Researcher: The target is a DUF1795 domain-containing protein from unclassified Lachnospiraceae, and the chain here may be just one domain of it. The binder is a 64-residue minibinder.
Target sequence: MEQVLYGDLDLFLIQMKKRFGKGTENGQKFLEDTYQEDYGMGFSIQIPKEFEQADAQSAAAVFWSEKRPPVILITPKREEGLTFQFLSEEMAGETLSGCRRRIKQLTEQIDERCVYYDMGEETGTAWFDYKSFAKSRTVYNLIFLFQAGGKKILGTFYCIFEKYDIWKPMILKMLSTIRTKEEIDERL
Starting binder sequence: MLTDDEIALLRQLMRDSDRPHVAPVLAVVLFNGSDGRRRSRNISRMVDAFEMREYERRARRERR

Structure prediction before any mutation:
């Protein structure tokens, strides 16, 4: 009772809606509702069909900097986004868990309002999730890291917070589909 | 590793943005590594680009 009431009413309302609504069918449709990609980055992954690569105009509308992830996916209403980028060689000696810790610390530094929920490390992918506060809406974020081709890859996912309970299971399932070139070659 | 000035700029960006833009921040900060001059320049350029877009957006609304 105590932990529900004190700082996260919108998550509580979502969880109550989930408890009294449907909640179990989403996983069964995952493979029908995704497509395979590799982006030339040394891995394969199943991407939800709602995502398309952003064209240059859409990418410019979302990013203010020339430094951008090489892969930027958005949904038609831009309520969800997904990116992939290589981490620099300066982080090559760190573990995935260490990189996750440093990135989480960075997000805490630049926005002290964030509310952090979970972290995990499953099938070679480290991740954590949190709520952030944009000017006019709240946002669900899931940050993930994995290794492919000897390099670390940083992925980011966001959606409007009202869709958290729909998207988190789908994104975690997406992470479970990541196969690296090393894993694929080992089956031969 | 971030300076106080860099943190203040990034906090301003995160507070004022209508969009969840952690990926651009991570790209600028993490890919510049320990090169503090390049990092600070890229953070300033990102904030300038954001402010230019907000100015243009406001100007479009006022033309209505």
């Amino acid at each position: 009772m105590e932990q529900v009431l004190y700082g996260d009413l919108d998550l509580f309302l979502i969880q109550m809606k989930k408890r009294f609504g449907k909640g179990t069918e989403n996983g069964q449709k995952f493979l029908e509702d995704t497509y395979q990609e590799d982006y030339g980055m040394g891995f394969s992954i199943q991407i939800p069909k709602e995502f398309e690569q952003a064209d240059a105009q859409s990418a410019a509308a979302v990013f203010w900097s020339e430094k951008r992830p090489p892969v930027i996916l958005i949904t038609p209403k831009r309520e969800e986004g997904l990116t992939f980028q290589f981490l620099s060689e300066e982080m090559a000696g760190e573990t995935l868990s260490g990189c996750r810790r440093r990135i989480k610390q960075l997000t805490e530094q630049i926005d002290e309002r964030c509310v952090y929920y979970d972290m995990g490390e499953e099938t070679g992918t480290a991740w954590f999730d949190y709520k952030s506060f944009a000017k006019s809406r709240t946002v669900y974020n899931l940050i993930f890291l994995f290794q492919a081709g000897g390099k670390k890859i940083l992925g980011t996912f966001y959606c409007i917070f009202e869709k958290y309970d729909i998207w988190k299971p789908m994104i975690l399932k997406m992470l479970s589909t990541i196969r690296t070139k090393e894993e694929i070659d080992e089956r031969l | 590793m971030l300076t106080d000035d860099e943190i203040a700029l990034l906090r301003q960006l995160m507070r004022d943005s209508d969009r969840p833009h952690v990926a651009p921040v991570l790209a600028v900060v993490l890919f510049n590594g320990s090169d503090g001059r390049r990092r600070s320049r890229n953070i300033s350029r990102m904030v300038d680009a954001f402010e230019m877009r907000e100015y243009e957006r406001r100007a479009r609304r006022e033309r209505r």
What does the site look like?

Modeller: It is largely greasy, with charge at its edges. The target's A60, A61, V62, F63 and W64 form one nonpolar stretch, and I103, L106 and I110 line a nearby helix. F133, V139, I143, L154 and Y158 add more nonpolar surface. Around them lie charged loop residues, including K67, E89, E90 and K135. In the starting binder, L10 and V25 sit against target I110, L26 reaches I103, L106 and L154, and M46, A49 and F50 cover W64. Every structure and every binding outcome here is calculated; none has been measured in a lab.

Researcher: The starting design is the baseline, then. If I try L10M+R53F in the binder, what outcome for binding do you anticipate?

Modeller: A decline, by prediction, so the baseline stays. M10 still meets target I110, as L10 does. R53, on helix 3, hydrogen-bonds through its side chain to the backbone of target A60 and F63 and lies against W64; F53 keeps no steady contact. Phenylalanine cannot replace those polar bonds, which may be part of the cost. The pose also shifts, so the pair can't be cleanly separated.

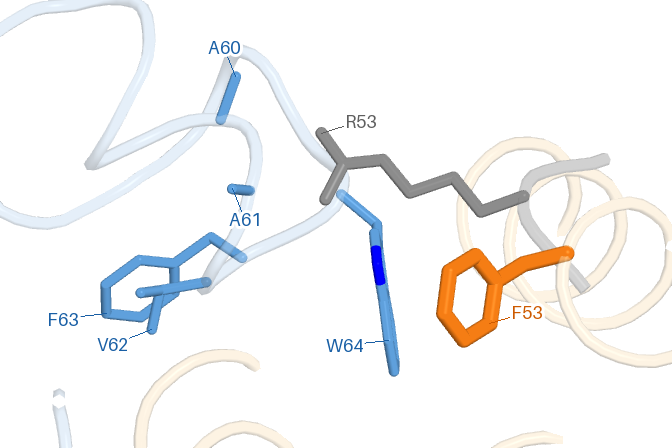
Close-up of R53F, with the old side chain in gray, the new one in orange and target residues A60, A61, V62, F63 and W64 in blue. In every panel, a dashed line is a polar contact in that particular model; the text goes by what most predictions agree on, which may be fewer bonds.

Researcher: Is P20V a gain-of-affinity substitution?

Modeller: No, it is predicted to reduce affinity, and by a large margin. The baseline is unchanged. P20 sits in the loop between helices 1 and 2, against target V139. V20 has no steady contact with the target. Both side chains are nonpolar, so greasiness alone doesn't explain the drop; the lost contact is the only visible clue.

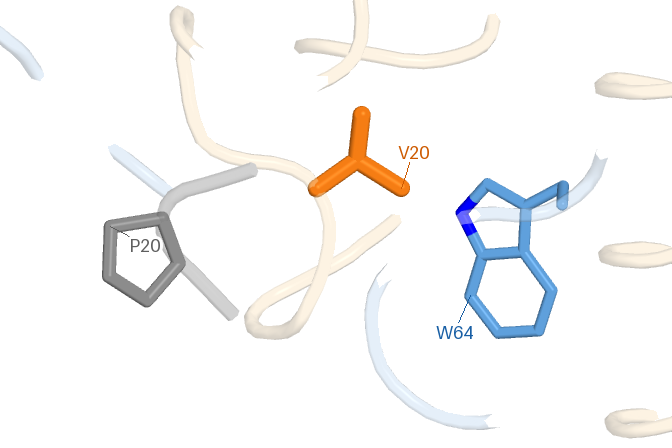
Close-up of P20V, with the old binder laid onto the new pose and target W64 drawn.

Researcher: Say we engineer P20D+H21T into the binder. Gain, loss, or no real change in binding?

Modeller: No real change is predicted, and the baseline stays. D20 makes only marginal contact with target S132, A134, V139 and N141, in place of P20's contact with V139. H21 touches V62 and hydrogen-bonds to its backbone through the side chain, whereas T21 moves to Y158. The losses and gains may roughly offset each other, but the pair can't show what each edit does alone.

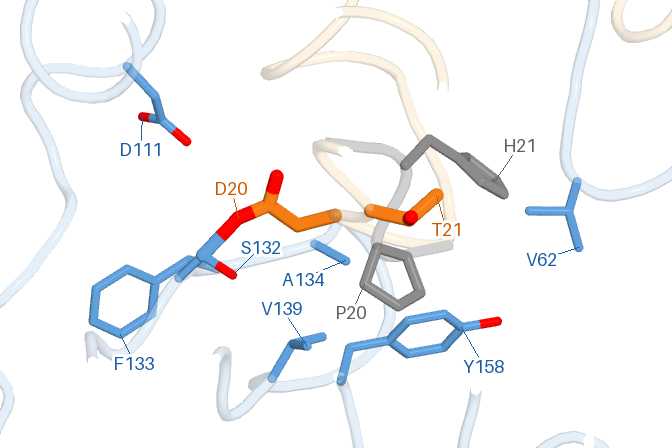
Close-up of P20D+H21T, with target residues V62, D111, S132, F133, A134, V139 and Y158.

Researcher: Tell me if R19F compromises binding.

Modeller: It doesn't; predicted binding is intact, at about the baseline's level, and the baseline stays. R19, in the same loop, hydrogen-bonds through its side chain to the backbone of target A61. F19 gives that up and rests on V62 instead. A nonpolar contact in place of a polar one is a plausible reason for the even result.

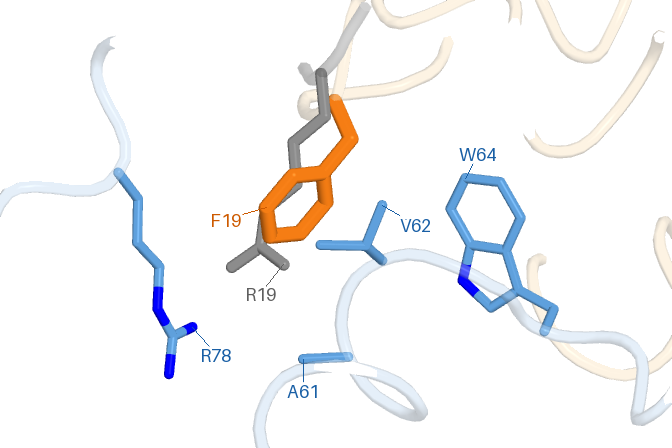
Close-up of R19F, with target residues A61, V62, W64 and R78.

Researcher: Should I expect D18K+L26F to boost binding?

Modeller: No, expect a decline, and a large one by prediction. The baseline stays. K18 remains beside target K135, but now sets positive against positive where D18 offered a negative charge. On helix 2, L26 fills in against I103, L106 and L154, while F26 holds no steady contact. Phenylalanine's bulk may not fit where leucine does. Neighbors A23, V25 and V29 lose contacts too, and the two edits' shares remain unresolved.

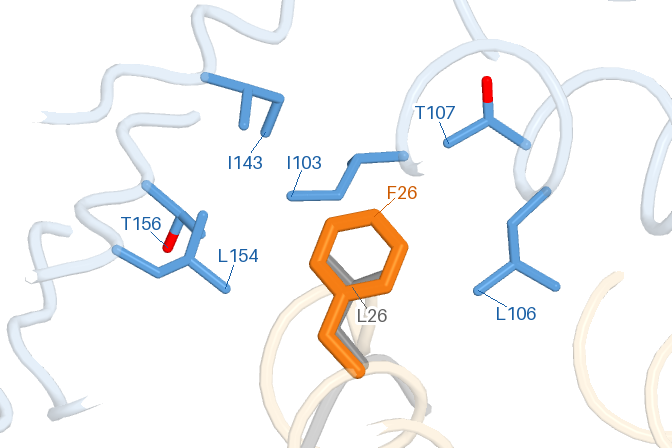
Close-up of L26F, with target residues I103, L106, T107, I143, L154 and T156.

Researcher: Is the S17H+G33S mutant worth synthesizing if my goal is tighter binding?

Modeller: No, it probably binds worse, so the baseline stays. S17, in the loop after helix 1, touches target W64 and shares a backbone-to-backbone hydrogen bond with K135; H17 keeps neither. In the loop after helix 2, G33 is only marginally near E90, and S33 gains a hydrogen bond to S88. That new bond evidently doesn't make up for the rest. The pose moves and L13 loses W64, so no single edit can be blamed.

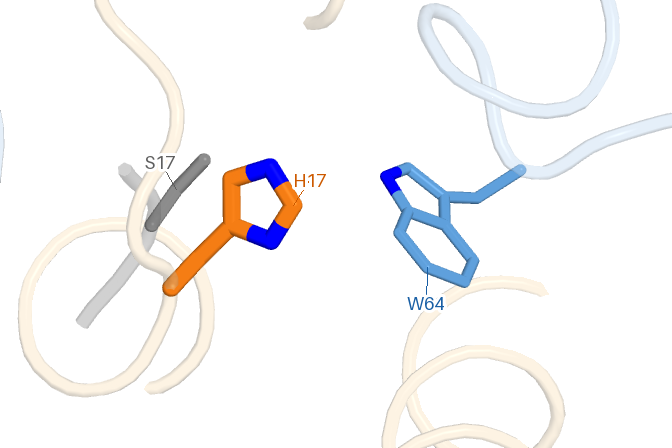
Close-up of S17H, with target residue W64.

Researcher: If I try A23D+V28L, what outcome do you anticipate?

Modeller: A predicted decline; the baseline stays. Both edits are on helix 2. A23 nestles against target F63 and T156, but D23 has only a faint contact with Y130. V28 has slight contact with S65 and K67, and L28 has no steady one. A charged aspartate is a poor match for a greasy surface, which may contribute. The pose also shifts and L26 loses I103, L106 and L154, so the cause stays shared.

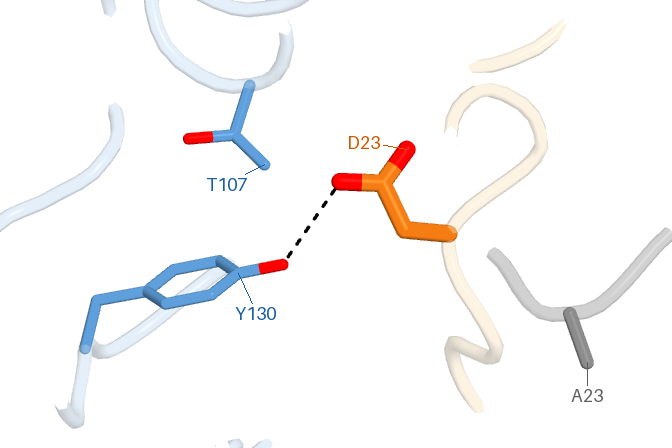
Close-up of A23D, with the old binder laid onto the new pose and target residues T107 and Y130.

Researcher: Is I7L+N32P a gain-of-affinity pair?

Modeller: Yes, affinity is predicted to improve, and this mutant becomes the baseline. L7, on helix 1, touches target Q109 just as I7 does. In the loop after helix 2, N32 is only loosely near K67, while P32 settles against F86. Swapping a polar side chain for a nonpolar one beside an aromatic ring is a reasonable explanation, though I7L isn't tested alone. L30 also gains a backbone-to-backbone hydrogen bond with S88 and a contact with L106.

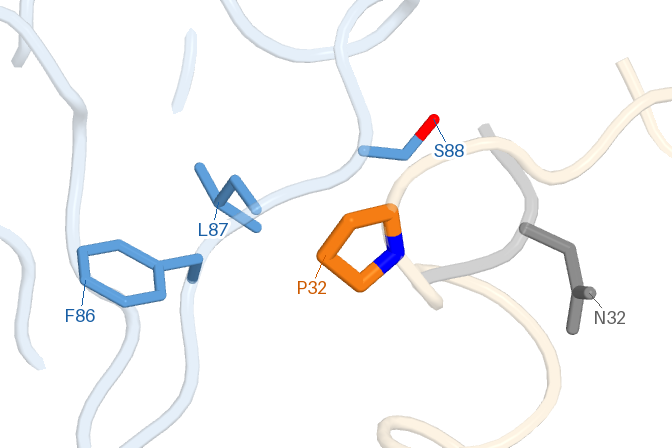
Close-up of N32P, with the old binder laid onto the new pose and target residues F86, L87 and S88.

Researcher: Now V22M+F31R, on that new baseline. Gain, loss, or no real change?

Modeller: A gain, by prediction, and this mutant is the new baseline. V22, on helix 2, only grazes target I110, Y130, N141 and I143. M22 makes firm contact with T107, I110 and D111, perhaps because its side chain is longer. R31 stays against K67, as F31 does, despite the like charges. The contacts therefore point toward V22M, but the pair doesn't prove it. P20 also picks up a backbone hydrogen bond to S132.

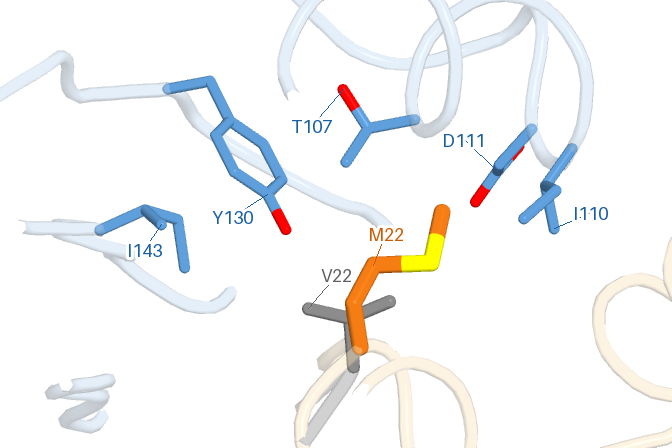
Close-up of V22M, with target residues T107, I110, D111, Y130 and I143.

Researcher: Tell me if P20N compromises binding.

Modeller: No, predicted binding is intact, with no real gain either, so the baseline stays. P20 now touches target S132, F133, A134 and V139. N20 keeps the backbone hydrogen bond to S132 and the contacts with F133 and A134. Its side chain adds hydrogen bonds to D111 and to the backbone of F133, but contact with V139 goes. New polar bonds may simply balance the lost nonpolar contact.

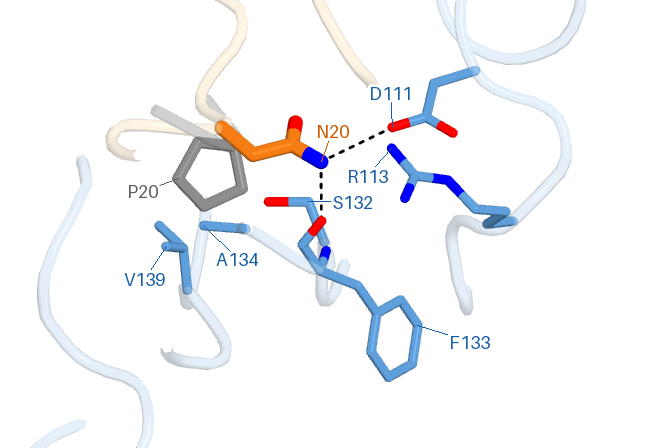
Close-up of P20N, with target residues D111, R113, S132, F133, A134 and V139.

Researcher: Should I expect P24A+P32D to boost binding?

Modeller: No, expect a predicted decline; the baseline stays. A24, on helix 2, still touches target F63 and W64, as P24 does. P32 rests on F86, and D32 has no steady contact. Losing a nonpolar side chain for a charged one there is a likely contributor, but P24A comes along with it, and P20 also loses its contact and hydrogen bond with S132.

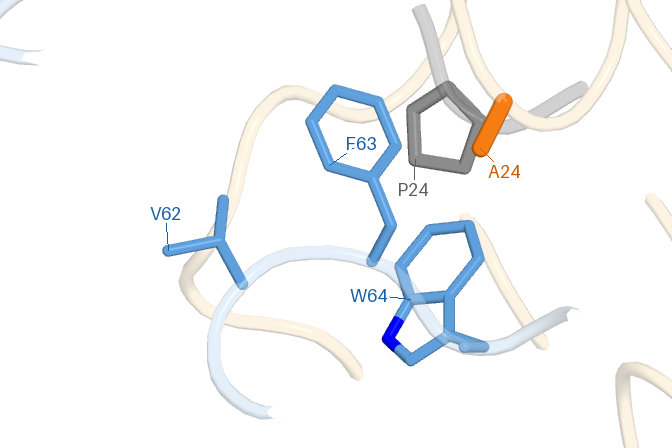
Close-up of P24A, with target residues V62, F63 and W64.

Researcher: Is the M14I mutant worth synthesizing for tighter binding?

Modeller: Probably not; predicted binding looks unchanged, and the baseline stays. M14, near the end of helix 1, touches target D111 and makes a backbone hydrogen bond to R113. I14 touches I110 and D111, without that bond listed. One nonpolar side chain replaces another, which fits a flat result.

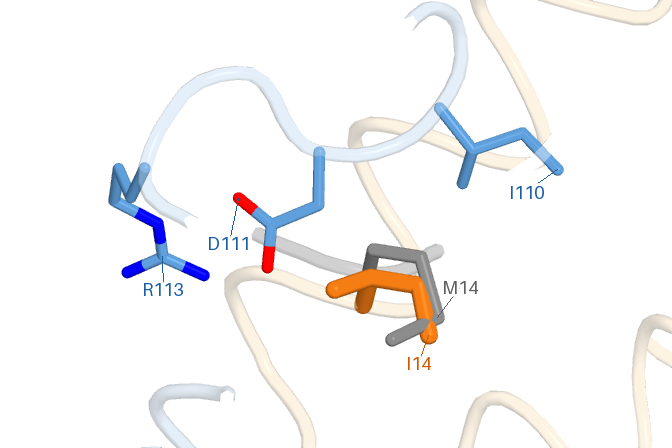
Close-up of M14I, with target residues I110, D111 and R113.

Researcher: And H21A: what outcome do you anticipate?

Modeller: An improvement, by prediction, and H21A joins the baseline. H21 sits against target Y158 in the current baseline; A21 sits against W64. A small nonpolar side chain may suit this greasy surface better than histidine. The surroundings change as well: P20 trades S132 and F133 for Y158, M14 gains I110, and S17 regains its backbone bond with K135.

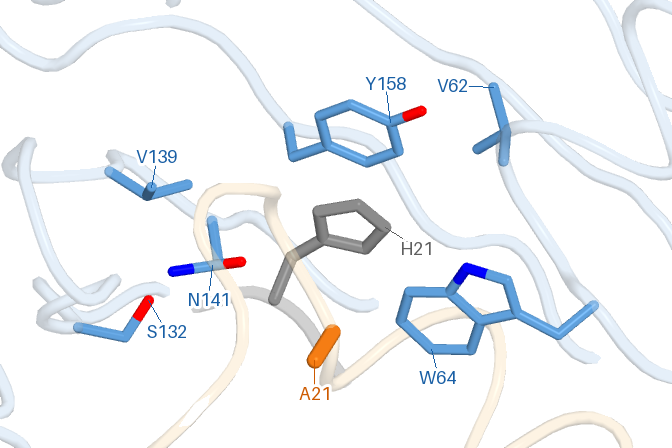
Close-up of H21A, with target residues V62, W64, S132, V139, N141 and Y158.

Researcher: Is N42Y a gain-of-affinity substitution?

Modeller: No, affinity is predicted to stay about the same, so the baseline stays. N42, on helix 3, touches target K67, and so does Y42. The larger aromatic ring brings no additional listed contact, consistent with the flat result.

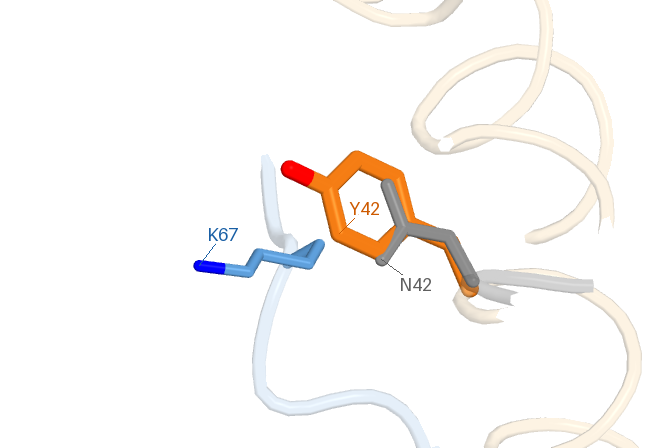
Close-up of N42Y, with target residue K67.

Researcher: Say we engineer L26N+R31Y. Gain, loss, or no real change?

Modeller: A loss, and a large one by prediction; the baseline stays. L26 covers target L106, T107 and I143, and R31 lies against K67. The model can't place N26 or Y31 reliably, so their new contacts are unknown. Putting polar asparagine in a greasy spot is a plausible part of the problem, but R31Y's share is open.

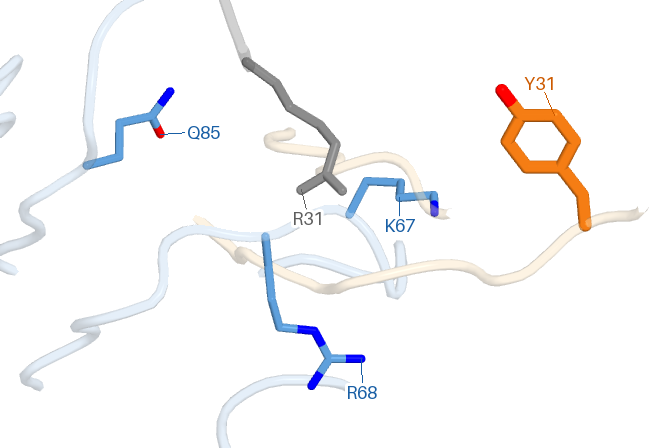
Close-up of R31Y, with the mutant laid onto the earlier design's pose and target residues K67, R68 and Q85.

Researcher: Which design is best overall?

Modeller: The H21A mutant, which carries I7L, H21A, V22M, F31R and N32P relative to the start. It is predicted to bind far better than the starting design.
Final binder sequence: MLTDDELALLRQLMRDSDRPAMAPVLAVVLRPGSDGRRRSRNISRMVDAFEMREYERRARRERR

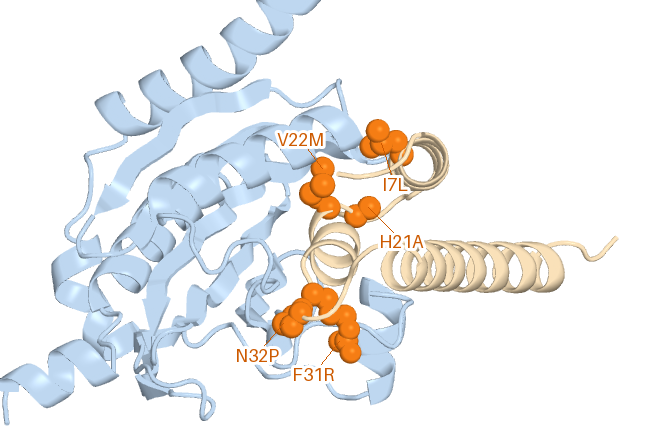
The whole final complex, with the target in pale blue, the binder in pale orange and the side chains that differ from the start as orange spheres.

Researcher: So what does this target want from a binder?

Modeller: The predictions favor a nonpolar core with selective polar contacts around it. Along the target's I103, L106 and I110, they favor L2, L7, L10, M22, V25, L26 and L30. Keep leucine at 26: both mutants that replace it, with phenylalanine or asparagine, fall far behind, though each carries a second edit. Around W64, nonpolar L13, A21, P24, M46, A49 and F50 do the covering, and alanine at 21 is the clearest single gain.

At 32, proline against F86 looks better than asparagine or aspartate, but only in paired edits. At 23, keep a small nonpolar residue; aspartate appears in a weaker pair. Position 20 accepts proline or asparagine, and aspartate in a neutral pair, but not valine. Arginine at 31 is compatible with a gain despite K67's like charge. Positions 14, 19 and 42 tolerate the single swaps tried.

Above all, avoid giving up established contacts at 17, 26 or 53 without a replacement, while remembering that those warnings come from paired edits.